# Tuning a minibinder against a Streptomyces MoaD/ThiS family protein

Our target is a MoaD/ThiS family protein from Streptomyces. The site we are looking at spans several strands, with neighbouring loops and helical segments.

Here is the target: MKIHVSGILRKYVDYRKDLAYDAPTVRAGLEQLCSEYPQLATILFEGNGDISAVHRLFLNGDQLASDTLDAPTTANDTIDIITAIAGGSRR

And here is our starting binder, 65 residues long: HPPFTKKEEPEIERVFNEYLAKAAKIGAPNMVYYKLNKAIDKVIDGEISLADAAQEMENLVKAAQ

Structure prediction before any mutation:
């Protein structure tokens, strides 16, 4: 899948617009992204492994619930990481 | 290098946060937040100006009221 990082978070991914991962699920793709960019992990995830409520995830334009991260993905899928709470990119 | 300068980043973030707060105040649906983020992405990508993005975000919030 392709992961599109919100523009205000791009400073944590070397200002890359889109990143491609060979992963079977949304969770696996996010884990690969955060392994490559550990600082982003501290912004996206709570200590219990859940996605922070500050952010929203979209798969192909449809919002994902936080409990559906094991949804299967293909090479043509796009995940959008969206900031929904003001100041949420600051940590 | 990104299409915007380091000194532009705080202003972009300030304007974006303003519209995130406006969307929250009106209880906007998640698609509005998606589109607000996409408008800022266009500024960061150098496709439109921050002023154009602010107008786009203003229209999005007004349409959601």
């Amino acid at each position: 899948m392709k992961i599109h990082v919100s523009g205000i978070l791009r400073k944590y991914v070397d200002y890359r617009k889109d990143l491609a991962y060979d992963a079977p699920t949304v969770r696996a793709g996010l884990e690969q992204l955060c392994s490559e960019y550990p600082q982003l992990a501290t912004i996206l995830f709570e200590g219990n492994g859940d996605i922070s409520a500050v952010h929203r995830l979209f798969l192909n334009g449809d919002q994902l619930a936080s409990d559906t991260l094991d949804a299967p993905t293909t090479a043509n899928d796009t995940i959008d990481i969206i900031t929904a709470i003001a100041g949420g990119s600051r940590r | 290098h990104p299409p915007f300068t380091k000194k532009e980043e705080p202003e972009i973030e300030r304007v974006f946060n303003e519209y995130l707060a406006k969307a929250a105040k009106i209880g906007a649906p998640n698609m509005v937040y998606y589109k607000l983020n996409k408008a800022i992405d266009k500024v960061i990508d150098g496709e439109i100006s921050l002023a154009d993005a602010a107008q786009e975000m203003e229209n999005l919030v007004k349409a959601a009221q």

Two binder helices form most of the interface. The first reaches target Ile8, Lys11 and the stretch around Ala86, while the second runs from target Phe58 and Ile82 across to Arg10. Every structure and binding effect here is computed, not measured. We compare each variant with the reference, meaning the best design so far.

## N17G + D41I

The bottom line on N17G + D41I: predicted binding is about unchanged. Binder Asn17 gives up a hydrogen bond to the backbone of target Gly87, and Asp41 loses both its bond to the target's Gly7 backbone and its salt bridge with Arg10. A new bridge between binder Glu13 and target Lys11 may compensate. We keep the starting design.

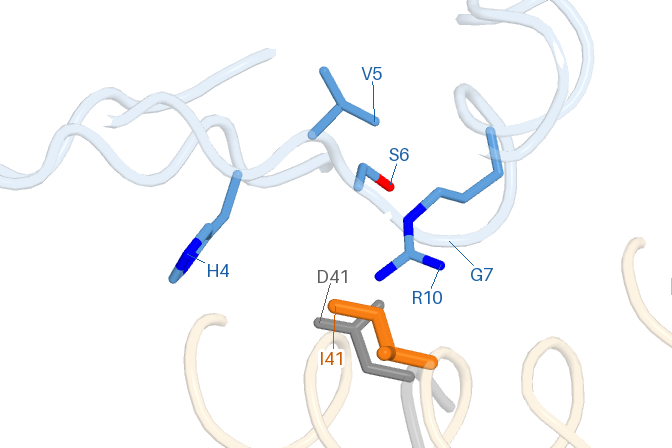
Here is D41I, with the old side chain gray, the new one orange, and target residues including His4, Gly7 and Arg10 blue. Here and below, any dashes link polar atoms that lie close in one sampled model; only those that persist from model to model count as bonds in the text.

## L20F + D45T

The binder bearing L20F + D45T is predicted to engage the target far less tightly than the reference does. Binder Leu20 normally nestles against target Thr83, Ala84 and Ala86, while Asp45 pairs with target Arg10 and Lys17. The variant cannot be placed reliably. Perhaps the ring is too bulky for leucine's spot, but we cannot separate the two mutations.

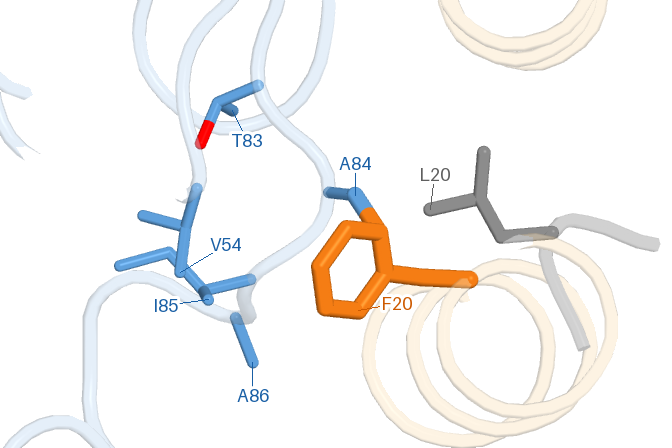
L20F appears beside target Val54 and Thr83 through Ala86.

## Y34T

There is reason to expect that Y34T makes binding neither stronger nor weaker. The binder's tyrosine lies against target Phe58 and Ile82 and hydrogen-bonds to Asp80; threonine only grazes the first two. Gains elsewhere, including binder Asn30 against Phe58, may offset the loss. The reference stays.

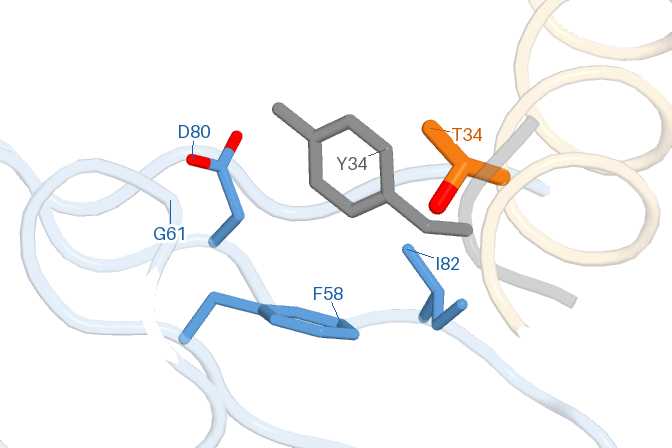
Y34T is shown with target Phe58, Asp80 and Ile82.

## N37T

Predicted affinity after N37T stands below that of the reference. From the second helix, Asn37 hydrogen-bonds to target Ser6 and the backbone of Thr83. Threonine still touches Ser6 and Ile82 but makes neither bond, which suggests that the amide's reach and geometry matter.

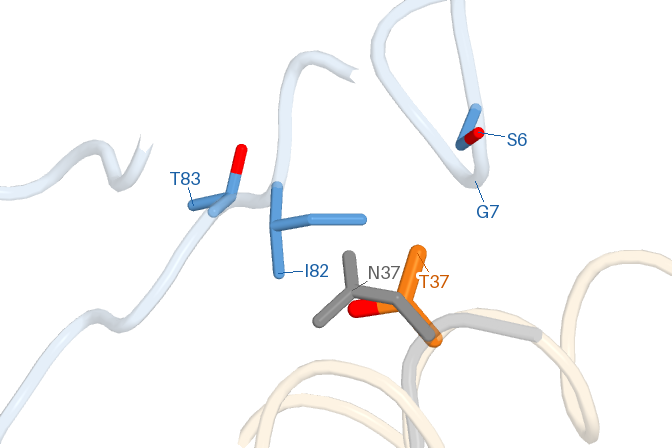
We see N37T among target Ser6, Ile82 and Thr83.

## D41E

Variant D41E behaves, in the prediction, much like the reference. The longer acid keeps the salt bridge with target Arg10 but loses the contacts with His4 and the Gly7 backbone, so those appear dispensable here. We stay with aspartate.

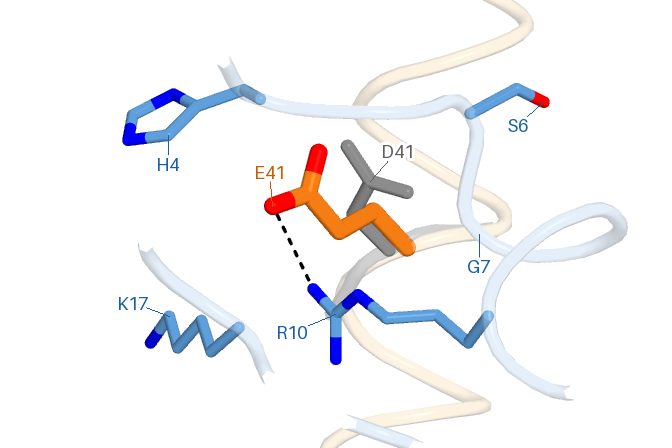
D41E is drawn with target His4, Gly7 and Arg10.

## L20Y + I44R

The bottom line on L20Y + I44R: poorer predicted binding. Two hydrophobic contacts are replaced, binder Leu20 by target Ala84 and its neighbours, and binder Ile44 by target Gly7 and Arg10. No trustworthy arrangement emerges. An aromatic ring may again fit badly at position 20, or the new arginine may repel Arg10.

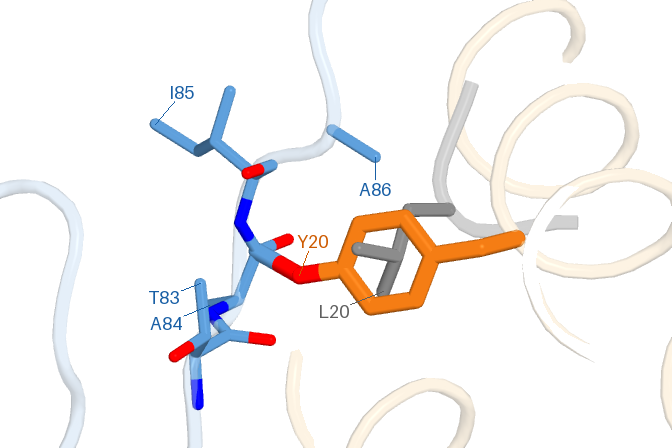
L20Y appears alongside target Thr83 through Ala86.

## F16Q

The binder bearing F16Q is predicted to hold the target more tightly than the reference does. On the first helix, Phe16 rests against target Ile8 and Thr83. Glutamine keeps touching Ile8 and adds a hydrogen bond to its backbone, something a phenyl ring cannot offer. Binder Ile12 also settles against Ile8, and both additions plausibly help. This becomes our reference.

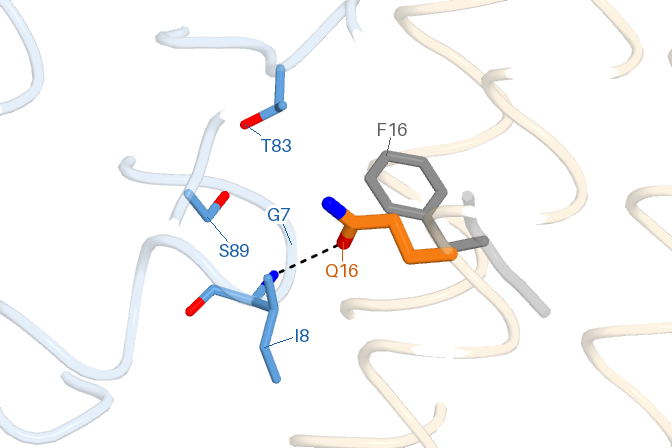
F16Q is shown near target Gly7, Ile8 and Thr83.

## M31E

We can expect M31E to leave binding about where it is. Binder Met31 only brushes target Phe58 and Gly61, and glutamate finds no lasting partner. The position seems peripheral, and we keep methionine.

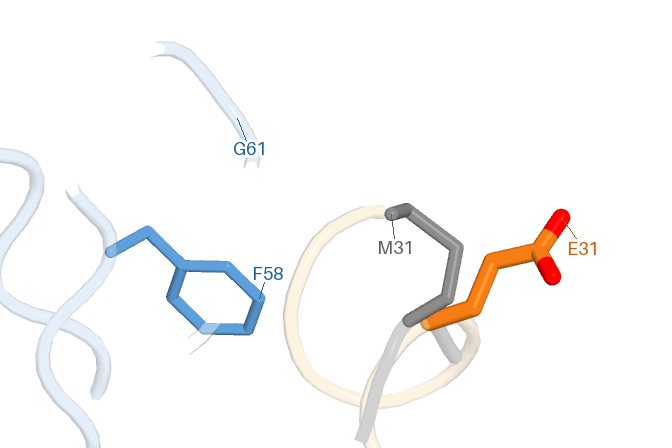
M31E is drawn with target Phe58 and Gly61.

## Y33L + Y34R

Computed affinity after Y33L + Y34R stands above that of the reference. Binder Leu33 preserves the contact with target Ala84 using a smaller side chain. Next door, Arg34 still lies against target Phe58 and Ile82 and adds a salt bridge with Asp80. A long chain with a positive tip seems well suited to a hydrophobic patch bordered by an acid, though neither mutation is tested alone. We carry both forward.

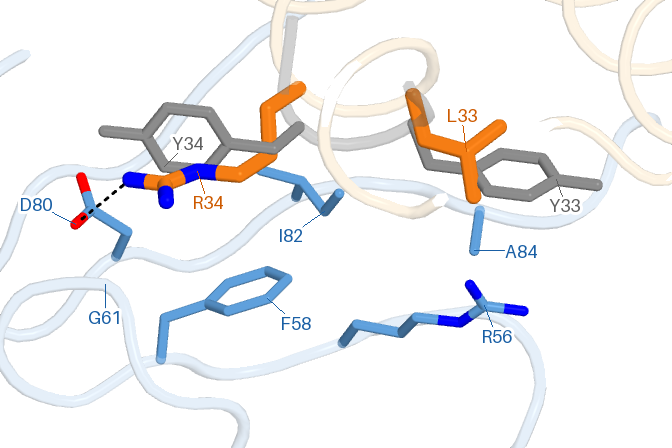
We see Y33L + Y34R with target Phe58, Asp80, Ile82 and Ala84.

## N37K + D41Q

Variant N37K + D41Q is modelled as a severely compromised binder. In the reference, Asn37 bonds to the backbone of target Thr83, and Asp41 engages target Gly7 and Arg10. We have no dependable structure for the variant. Since position 41 has tolerated other changes, the long, charged lysine at 37 is the likelier cause.

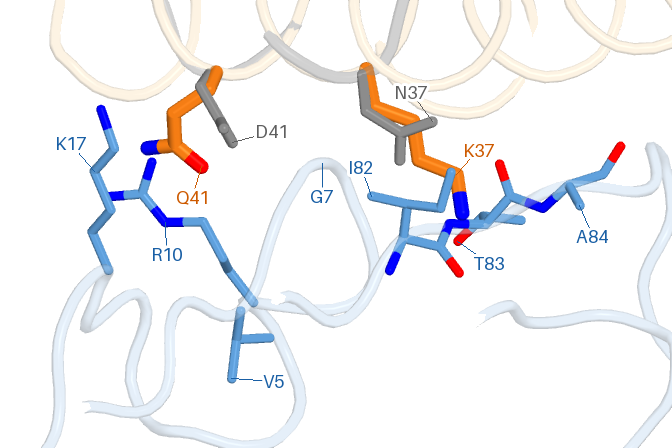
N37K + D41Q is laid onto the reference pose, near target Gly7, Arg10 and Thr83.

## E9T + D41W

The bottom line on E9T + D41W: much poorer predicted binding. Binder Glu9 touches target Lys11 and hydrogen-bonds to Tyr15, whereas threonine holds neither. Tryptophan trades aspartate's bonds to target Gly7 and Arg10 for packing against His4 and Lys17. The binder shifts, and its Phe4, Ile12 and Glu13 lose contacts, although others form. The bulky ring, the lost glutamate or both could be responsible.

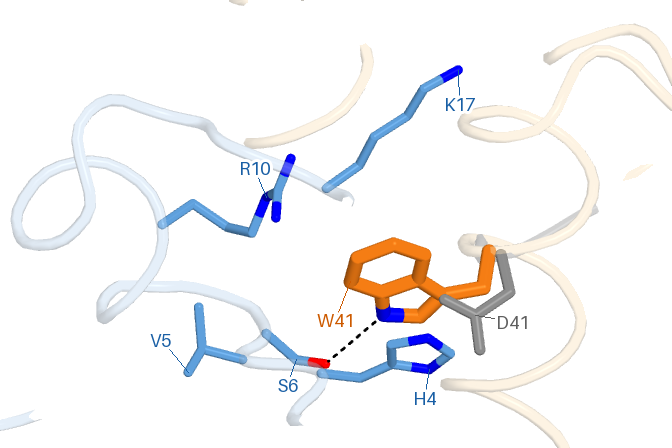
D41W appears with target His4, Arg10 and Lys17, the old binder laid onto the new pose.

## N37L + D41L

The binder bearing N37L + D41L is expected to engage far less tightly than the reference does. Leucine side chains cannot replace the hydrogen bonds to the target backbone at Thr83 and Gly7, or the bridge to Arg10. The binder's placement is uncertain, so this is an inference, but it fits the other substitutions of Asn37.

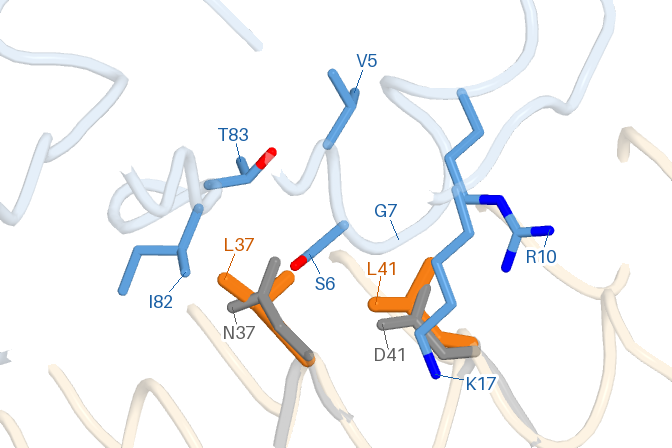
N37L + D41L is overlaid on the reference pose beside target Ser6, Gly7, Arg10 and Thr83.

## E13S

There is reason to expect that E13S neither strengthens nor weakens binding. On the first helix, serine loses glutamate's salt bridge with target Lys11 and hardly reaches Ile8. The contacts do not explain why this costs so little. Glu13 stays.

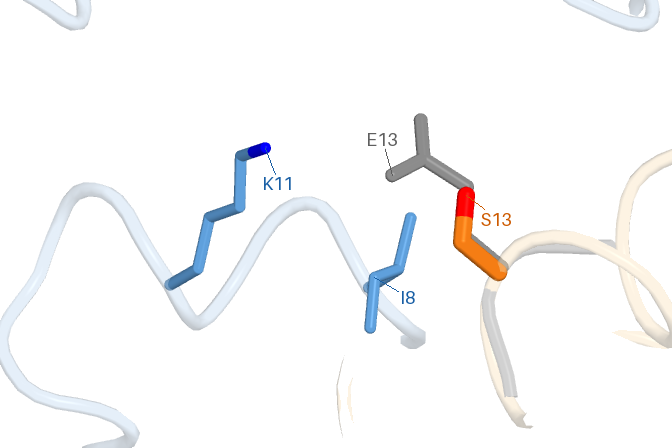
E13S is shown with target Ile8 and Lys11.

## Q16Y + N17I

Predicted affinity after Q16Y + N17I falls far below that of the reference. The binder's two amides hydrogen-bond to the target backbone, Gln16 at Ile8 and Asn17 at Gly87, and both bonds disappear. Tyrosine does pack against target Gly7 and Ile8 and bond to Thr83, and isoleucine still touches Ala86, but neighbouring binder residues lose packing. These losses together may explain the drop.

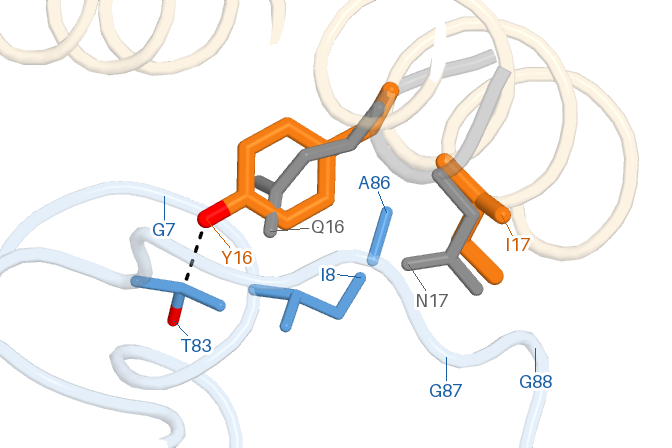
We see Q16Y + N17I among target Ile8, Thr83, Ala86 and Gly87.

## F4P + D45L

Variant F4P + D45L behaves as an improved binder in the prediction. In the binder's opening loop, Pro4 keeps phenylalanine's contact with target Tyr15, and Pro3 joins in. On the second helix, Leu45 gives up salt bridges with target Arg10 and Lys17 and only skims the latter. Proline may stiffen the loop usefully, but the contacts do not settle which mutation helps. Both enter the reference.

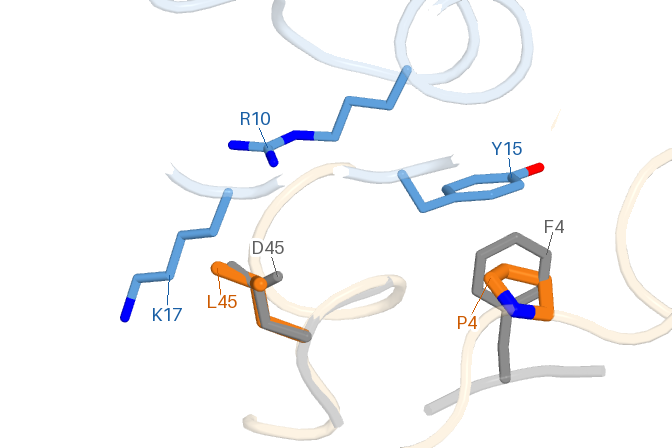
F4P + D45L is drawn with target Arg10, Tyr15 and Lys17.

## L33E

The bottom line on L33E: far weaker predicted binding. Binder Leu33 sits against target Ala84, and with glutamate there, no reliable complex emerges. Tyrosine and leucine both cover that methyl group, so the likely problem is placing a charge against a nonpolar surface. We keep leucine.

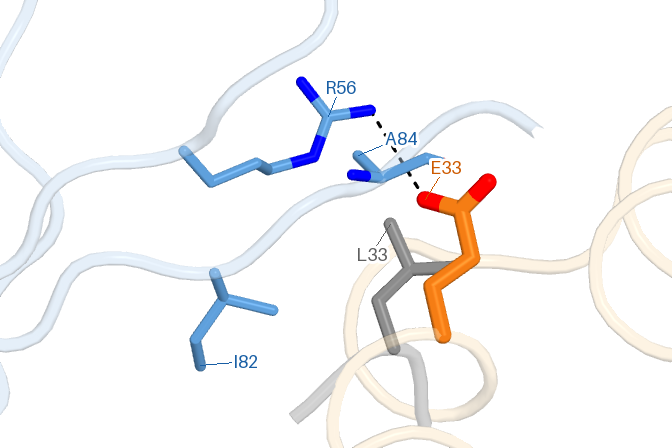
L33E appears with target Arg56, Ile82 and Ala84.

## F4P + F16Q + Y33L + Y34R + D45L

These mutations together give our best design, which is predicted to bind far better than the start.

Here is its sequence: HPPPTKKEEPEIERVQNEYLAKAAKIGAPNMVLRKLNKAIDKVILGEISLADAAQEMENLVKAAQ

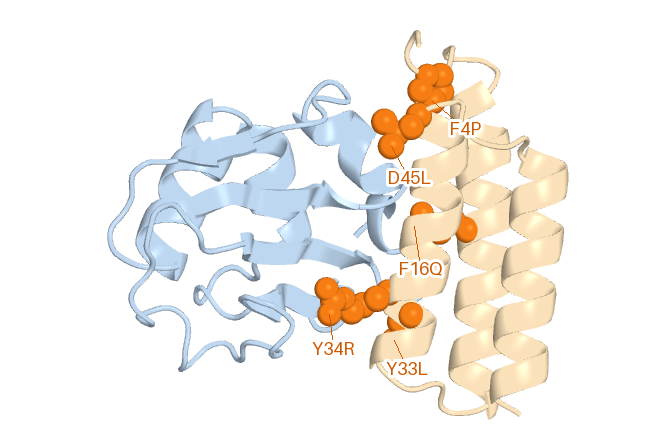
The whole complex shows the target in pale blue and the binder in pale orange, with side chains that differ from the start as orange spheres.

So what does this target want? The predictions favor amides that hydrogen-bond to its backbone. Single mutations support binder Gln16, facing target Ile8, and binder Asn37, facing target Thr83. Binder Asn17 makes a similar bond, though the evidence for it is mixed.

Around these, the predictions favor leucines at binder positions 20 and 33, against target Ala84, and arginine at 34, spanning target Phe58, Ile82 and Asp80. Binder Ile44 and Asp41 remain by target Arg10, although position 41 has some latitude. Proline at 4 and leucine at 45 are supported only as a pair, while positions 13 and 31 each tolerate the one change tried.

Finally, the predictions argue against replacing Asn37 or putting an acid at 33. More tentatively, because the evidence comes from paired mutations, they discourage aromatic rings at 20, tryptophan at 41, and trading both amides at 16 and 17 for bulkier side chains.